Designing a minibinder against ribonuclease 3

The target is ribonuclease 3 from Alphaproteobacteria: MKSVDLKPLAERLAHKFNDQSVLVRALTHASFAGPTKSNERLEFLGDRVLGLVLADFFYGQCPDEDEGKLSLRLHADARQSKLVEVGRELELARFISVQNGMALAENESVIADAVESLIAAHYLDGGFEVARRFILAYWALDTAAPAGTDKDAKSRLQELVMKQGLALPHYRLISKSGPDHAPEMIYEVSVEGYDSIVASASNRKLAEQQAAALMVAQITKKDLTKKEIT

The starting binder has 75 residues: MRLEVDDESISPALRPILARRAERLLRRVSGDAPYTLEYFVEREGRLATVIVLARFEGRALVSIYNYPPDVVAAR

Backbone model:
Amino acid sequence: MKSVDLKPLAERLAHKFNDQSVLVRALTHASFAGPTKSNERLEFLGDRVLGLVLADFFYGQCPDEDEGKLSLRLHADARQSKLVEVGRELELARFISVQNGMALAENESVIADAVESLIAAHYLDGGFEVARRFILAYWALDTAAPAGTDKDAKSRLQELVMKQGLALPHYRLISKSGPDHAPEMIYEVSVEGYDSIVASASNRKLAEQQAAALMVAQITKKDLTKKEIT
Amino acid sequence: MRLEVDDESISPALRPILARRAERLLRRVSGDAPYTLEYFVEREGRLATVIVLARFEGRALVSIYNYPPDVVAAR
Repeated sequence: MKSVDLKPLAERLAHKFNDQSVLVRALTHASFAGPTKSNERLEFLGDRVLGLVLADFFYGQCPDEDEGKLSLRLHADARQSKLVEVGRELELARFISVQNGMALAENESVIADAVESLIAAHYLDGGFEVARRFILAYWALDTAAPAGTDKDAKSRLQELVMKQGLALPHYRLISKSGPDHAPEMIYEVSVEGYDSIVASASNRKLAEQQAAALMVAQITKKDLTKKEIT
Repeated sequence: MRLEVDDESISPALRPILARRAERLLRRVSGDAPYTLEYFVEREGRLATVIVLARFEGRALVSIYNYPPDVVAAR
């Protein structure tokens, strides 16, 4: 078996493996080692561990949602496209052992299976809580910031700049990437006399609110990015 | 080049993940400009809010994540 340096991958994982052989097996495609010594059985286990972690998370965090809504959330975060996103963030293709080339390792189905197998490897080596922490860290489940008050951050910023006689805040899209159902939006807010603030979020409204909130903190505290001299 | 403010309240498993995400976003905004990272944690209710603040060229990039508190805690 050709050895691949796993150190770069280990730095991305939530868990320091006690048994390296289970990690190696999770990264071994059936084309390389046959079905009983490859990741196929780990994939089977990992799929179920992922489902349990997601179900438990949504059940606890969405107590007012009915079963139909919970099921939609679980399916969105357990589907192949999500597994591929995580696999690409981990750069798994370079660590997957496949017969005769990197082209197979770049296959989305192969990457997704390796992610599920990696979940199973965490579970077997460190237990349920280790696997759960790995999943929750990488899945970045819907995390819209709470509004918190009667006014949202954009309204607070507008009121503040008007009070100081400044022009209204200006918001600008910097970048949009990722799939349409789970985009990554980067927005900038600019206020005269202050260095701009950039924020990333899953949608425009949230990104603008996050940028506005930090700008309010900057203006009211004068301890952030404001320059003293030019 | 990265300059990082160490925050021991964020688990060693989670912090590198957040740093890599911030670095990826910074490349889209400022390329290879020098930056620092700061982490703030607010524990309120069922989830802990982690604020990742990247400072670069006098500006700031913010990313906000919500995790169960035990995911954020050192382990």

The binder's first helix runs from target A14, A137 and Y138, past the acidic E89, to a target sheet bearing E184 and I186. Its third strand pairs with the backbone of target V198 and S200, and its tail lies against target L136. All structures and outcomes here are computational estimates, and none has been measured.

Each mutant is made from, and compared with, the current lead, which at first is the starting binder.

1. What follows from R28S/D70E, in the helix and tail? The pair is predicted to be deleterious. Serine gives up R28's salt bridge to target E184 and hydrogen bonds to S175 and S177, while binder E70 still pairs with target R132 near the like-charged E129. Shortening R28 seems the likelier cost, though neither swap is tested alone.

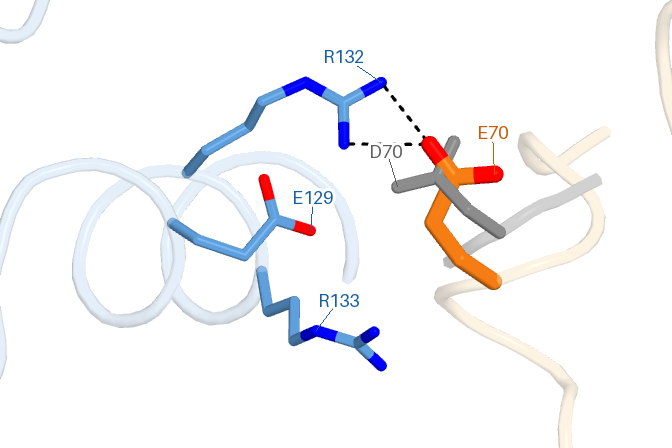
D70E is shown with target E129, R132 and R133, with the old side chain gray, the new one orange and target residues blue. Only one of the repeated predictions is pictured each time, with dashes for its possible hydrogen bonds; the text counts only contacts that most of the models share.

2. How does R59T, in the third strand, fare? It is predicted to be neutral and is not kept. The salt bridge to target E188 goes, but threonine rests against target S196, and binder G58 gains a backbone hydrogen bond there, which may compensate.

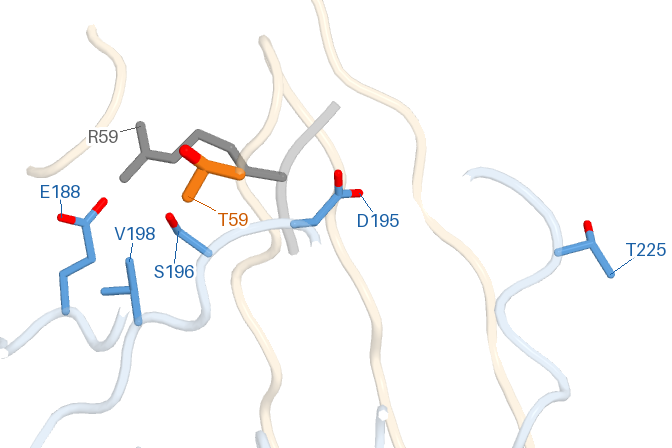
R59T is shown with target E188, S196 and V198.

3. What about R46M/L61A, in a loop and the third strand? The modelled interface is about as good as before, and the current lead stays. Either residue at 46 only grazes target Q61, while alanine surrenders most of L61's contact with target V198, apparently at little cost.

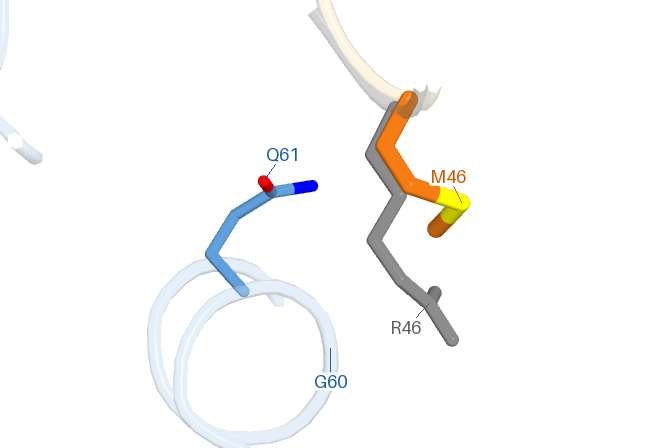
R46M appears beside target G60 and Q61.

4. Does the loop swap L47T make a difference? The prediction is neutral, so leucine stays. The smaller, polar threonine scarcely reaches target Q61, where leucine rests, suggesting that this contact contributes little.

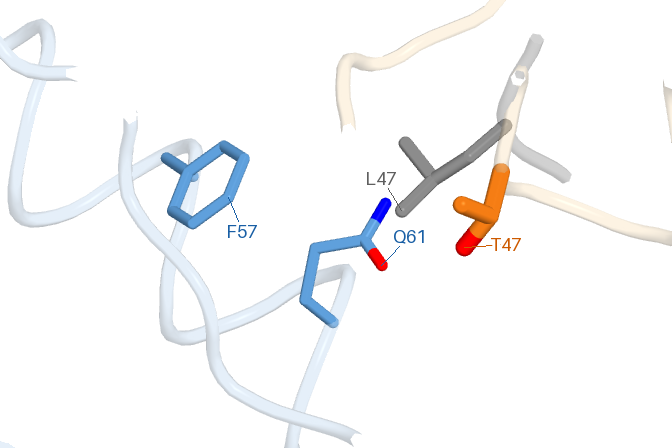
L47T appears beside target F57 and Q61.

5. How does R28W/N66Q, in the helix and third strand, turn out? The modelled interface deteriorates. Tryptophan replaces none of R28's contacts with the target sheet, and binder L25 loses its packing against target E184 and S200. Position 66 makes only glancing contact either way, so the loss of arginine's flexible, charged reach is the more plausible cause.

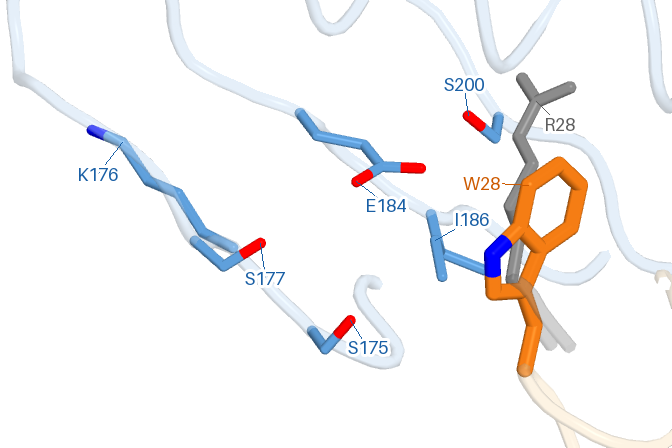
R28W is drawn with target S175, S177, E184 and I186.

6. What does R24D/L47Y do in the helix and loop? It is predicted to be deleterious. Aspartate reverses the charge that pairs R24 with target E184, and nearby binder R28 loses contact with target S175 and I186. Tyrosine merely brushes target Q61, as the tolerated threonine does, which casts suspicion on the charge reversal.

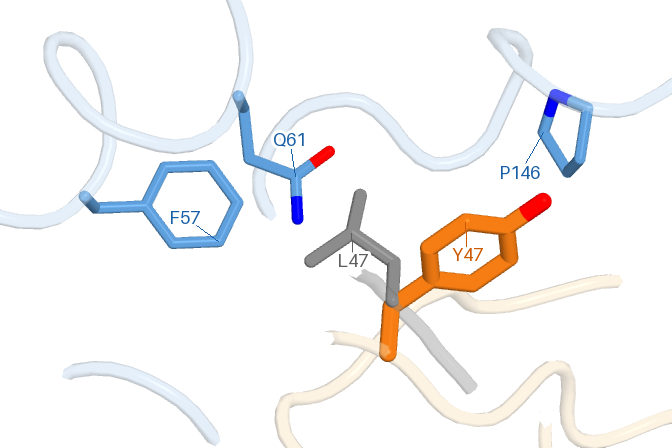
L47Y is drawn with target F57, Q61 and P146.

7. And S63K/R75A, in the third strand and tail? The modelled interface improves, and this mutant becomes the current lead. Lysine lies against target S200, which serine hardly reaches, and alanine removes a positive charge near target R133. Binder Y67 also gains a hydrogen bond to the backbone of target A137. Added packing, reduced repulsion or both could be responsible.

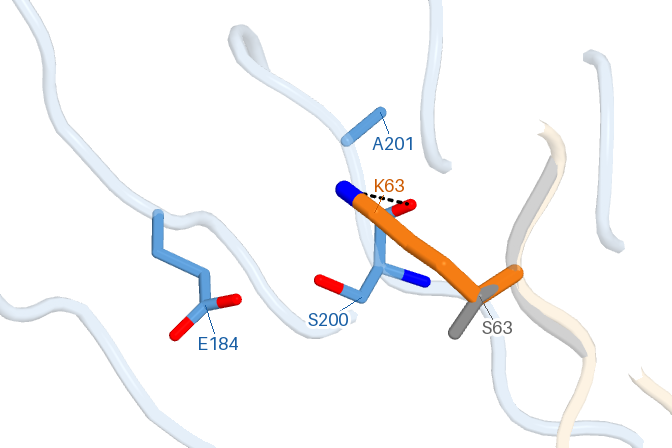
S63K is shown with target E184, S200 and A201.

8. What comes of I17K/L53M, in the helix and second strand? The pair is predicted to be strongly deleterious. Lysine still contacts target Y138 and bonds to A137's backbone, but binder L14 loses target A137, and binder R20 its hydrogen bond to target Y138. Position 53 remains peripheral, so a charge in a hydrophobic patch is the likely problem.

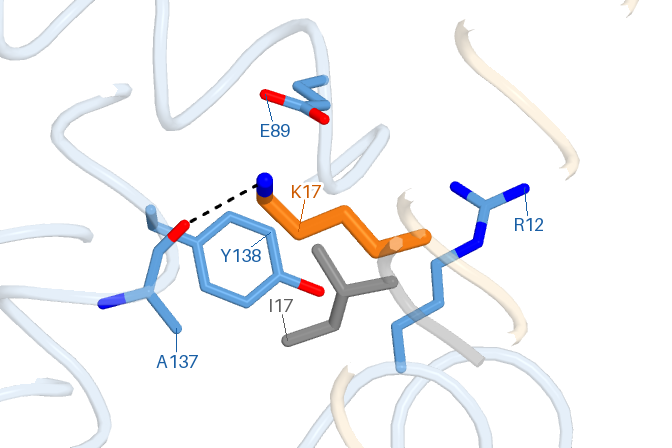
I17K appears among target R12, E89, A137 and Y138.

9. How does L61V/V71I, in the third strand and tail, compare? The modelled interface deteriorates. Both residues keep their partners, target V198 and L136, and isoleucine adds target R133, so the local contacts offer no clear explanation. Elsewhere, binder L25 and V29 lose packing against target E184 and I186, respectively, perhaps reflecting a shifted fit.

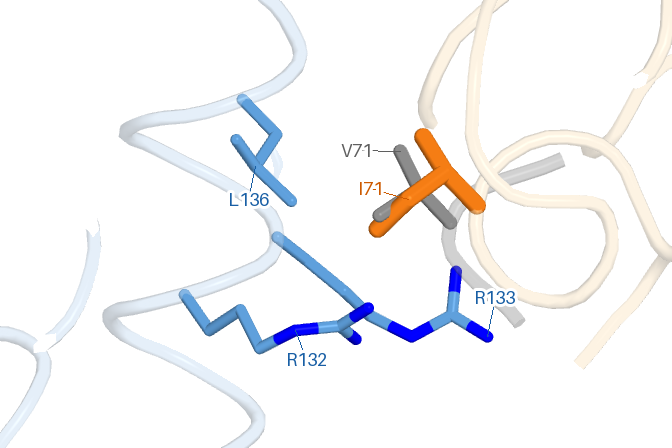
V71I appears beside target R132, R133 and L136.

10. Do the loop swaps R46T/G58K change anything? Together they are predicted to be neutral and are set aside. Threonine trades R46's hydrogen bond to the backbone of target G60 for one to Q61. Lysine, like glycine, only skirts target D195, forming no salt bridge.

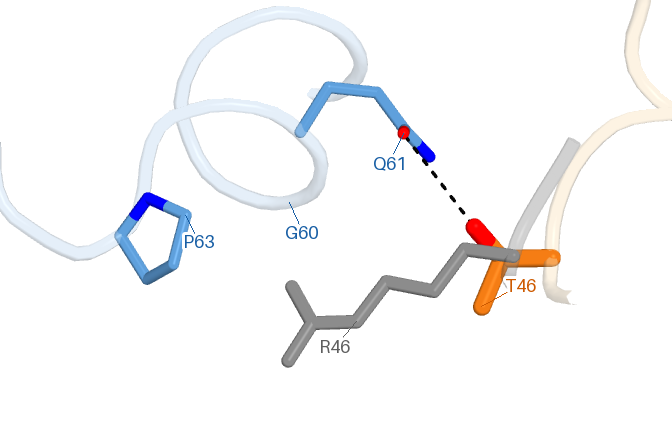
R46T is drawn with target G60, Q61 and P63.

11. What happens with R21L/I64A, in the helix and third strand? The predicted effect is deleterious. Leucine still touches target E89 but cannot make arginine's salt bridge or its hydrogen bonds to the backbone of target A137 and Y138. Position 64 leaves target Q210 for P146. Either loss could matter.

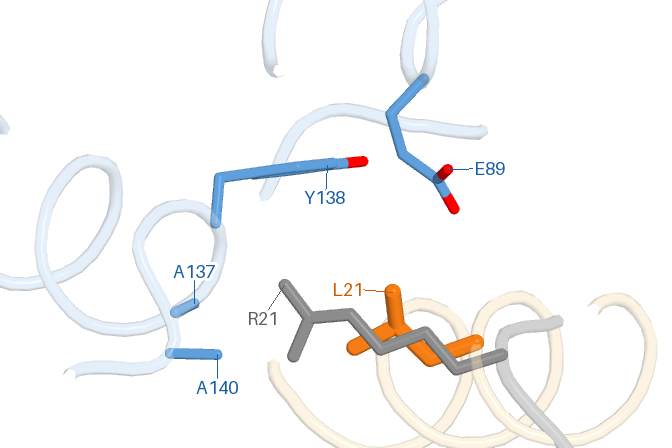
R21L is drawn with target E89, A137 and Y138.

12. What happens with R21K/V62I, in the same helix and strand? This mutant is predicted to be beneficial and becomes the current lead. Lysine preserves the salt bridge to target E89. Isoleucine keeps the strand pairing and extends its packing beyond target A199 and L214 to Q210 and I229. Fuller packing with the charge retained is a plausible explanation, though the swaps are not separated.

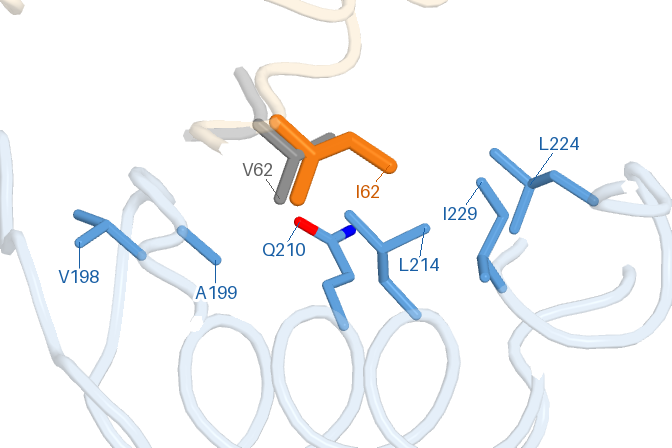
V62I is shown with target A199, Q210, L214 and I229.

13. Where does R20A/K63R, again in the helix and third strand, take the design? The modelled interface deteriorates sharply. Alanine loses R20's packing against target R12, its salt bridge to E91 and its hydrogen bond to E89's backbone. Arginine at 63 keeps lysine's contacts with target E184 and S200. Binder R20 therefore seems valuable despite the like charge of target R12.

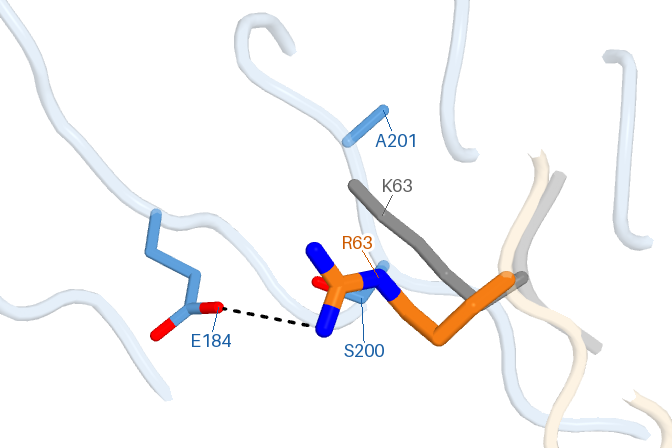
K63R is shown with target E184, S200 and A201.

14. What does the helix swap I17E do alone? It is predicted to be strongly deleterious. Isoleucine lies against target Y138, whereas the mutant cannot be placed reliably, leaving its contacts unknown. The cost of burying a carboxylate in this nonpolar patch is a reasonable explanation.

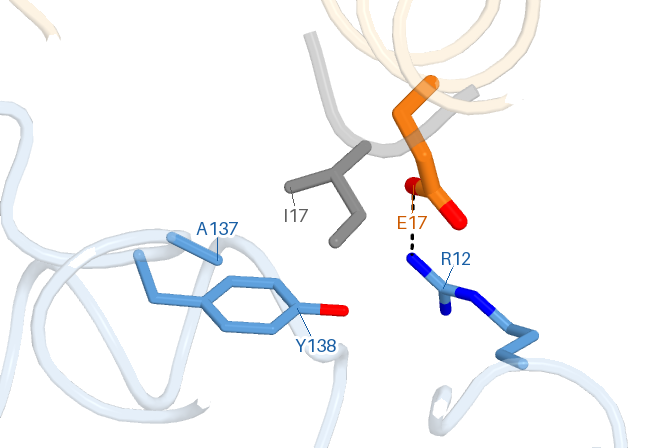
I17E appears with target R12, A137 and Y138.

15. How about I17W/R24E, both in the helix? The modelled interface deteriorates greatly. In the current lead, I17 meets target Y138 and R24 meets target R88 and E89, but no dependable arrangement emerges for the mutant. Tryptophan may be too bulky, glutamate may be repelled by the target's acidic residues, or both.

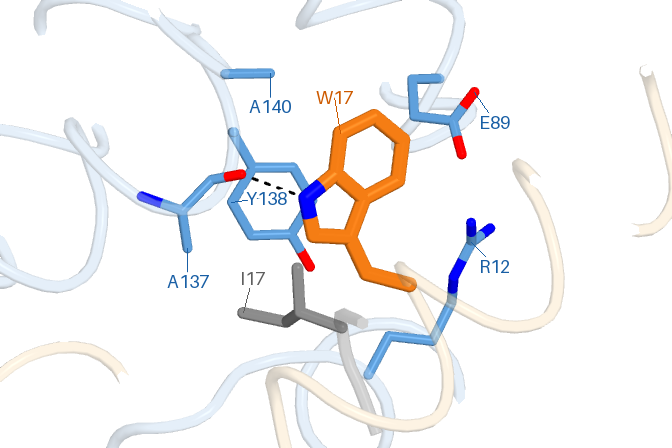
I17W appears with target R12, E89, A137 and Y138.

16. What is the effect of A13L, early in the helix? It is predicted to be beneficial, giving a new current lead. Leucine keeps alanine's contact with target A14 and also reaches A137, probably filling out the hydrophobic patch beside binder L14 and I17. Polar contacts rearrange too: binder R20 switches its hydrogen bond from target E89 to Y138, and binder R24 pairs with target E184.

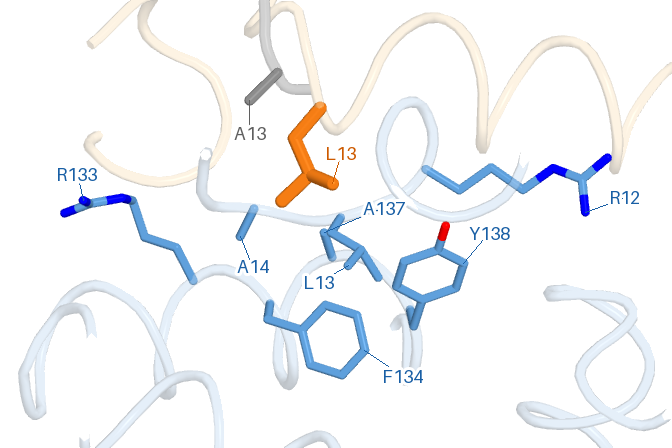
A13L is drawn with target A14, F134, A137 and Y138.

17. How does R2L/K63M, near the N-terminus and in the third strand, fare? The modelled interface deteriorates. Position 2 has no lasting target contact either way. Methionine loses most of lysine's contact with target S200, and binder L25 also parts from that serine. Lysine may suit the surface near the acidic target E184 better, though an indirect effect of R2L remains possible.

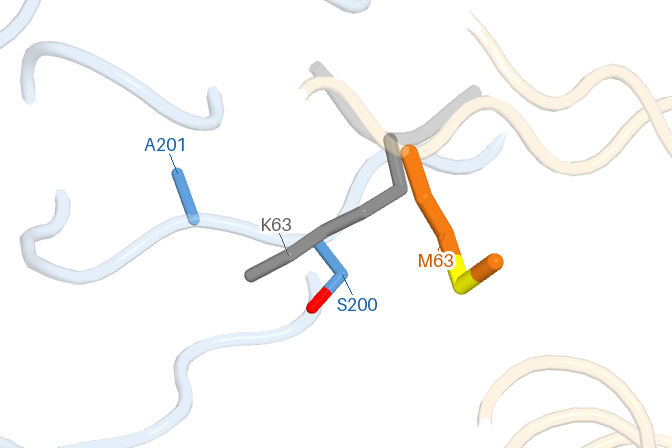
K63M is drawn with target S200 and A201.

18. And L47R/R59Q, in a loop and the third strand? The combination is predicted to be deleterious. Arginine leaves target Q61, while glutamine keeps the hydrogen bond to target S196 but loses the salt bridge to E188. Threonine is tolerated at each position in earlier mutants, so these losses may not suffice. Lost packing of binder F40 against target L224 and T225, and of binder I62 against target L214, may contribute.

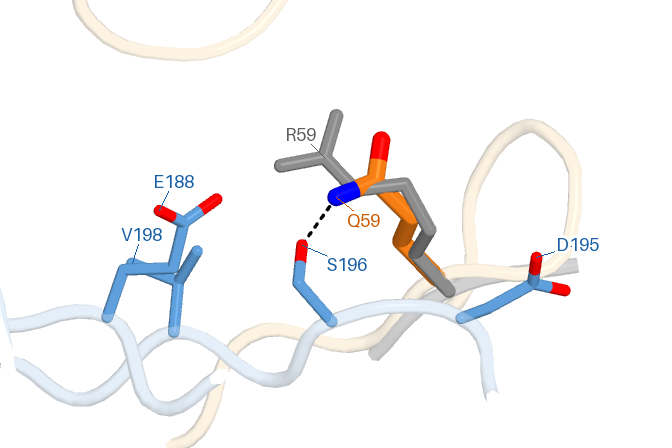
R59Q is shown with target E188, S196 and V198.

The best design is mutant 16, which carries A13L/R21K/V62I/S63K/R75A. Its interface is modelled with confidence and is predicted to be far better than the starting one.

Its sequence is: MRLEVDDESISPLLRPILARKAERLLRRVSGDAPYTLEYFVEREGRLATVIVLARFEGRALIKIYNYPPDVVAAA

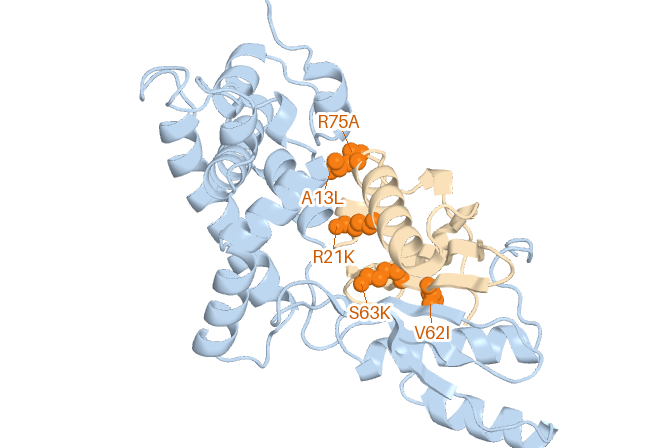
The final complex shows the target in pale blue and the binder in pale orange, with side chains that differ from the start as orange spheres.

What, then, does this target want from a binder? The predictions favor aliphatic side chains at binder positions 13, 14 and 17, covering the patch around target A137 and Y138. Further along the helix they favor long, positive side chains: R20 near target Y138, K21 against target E89, and R24 and R28 toward target E184, S175 and S177. Binder L25 and V29 cover target I186.

In the third strand, the predictions favor backbone pairing with target V198 and S200, a branched hydrophobic residue at 62 and lysine at 63, together with a tail that ends without a positive side chain near target R133. Several of these preferences rest on paired swaps. Binder positions 46, 47, 58, 59 and 61 tolerate some changes without a predicted gain. The changes to avoid, by these predictions, are a charge at 17 above all, and probably also great bulk there, an acid at 24, or the loss of the basic side chain at 20, 21 or 28.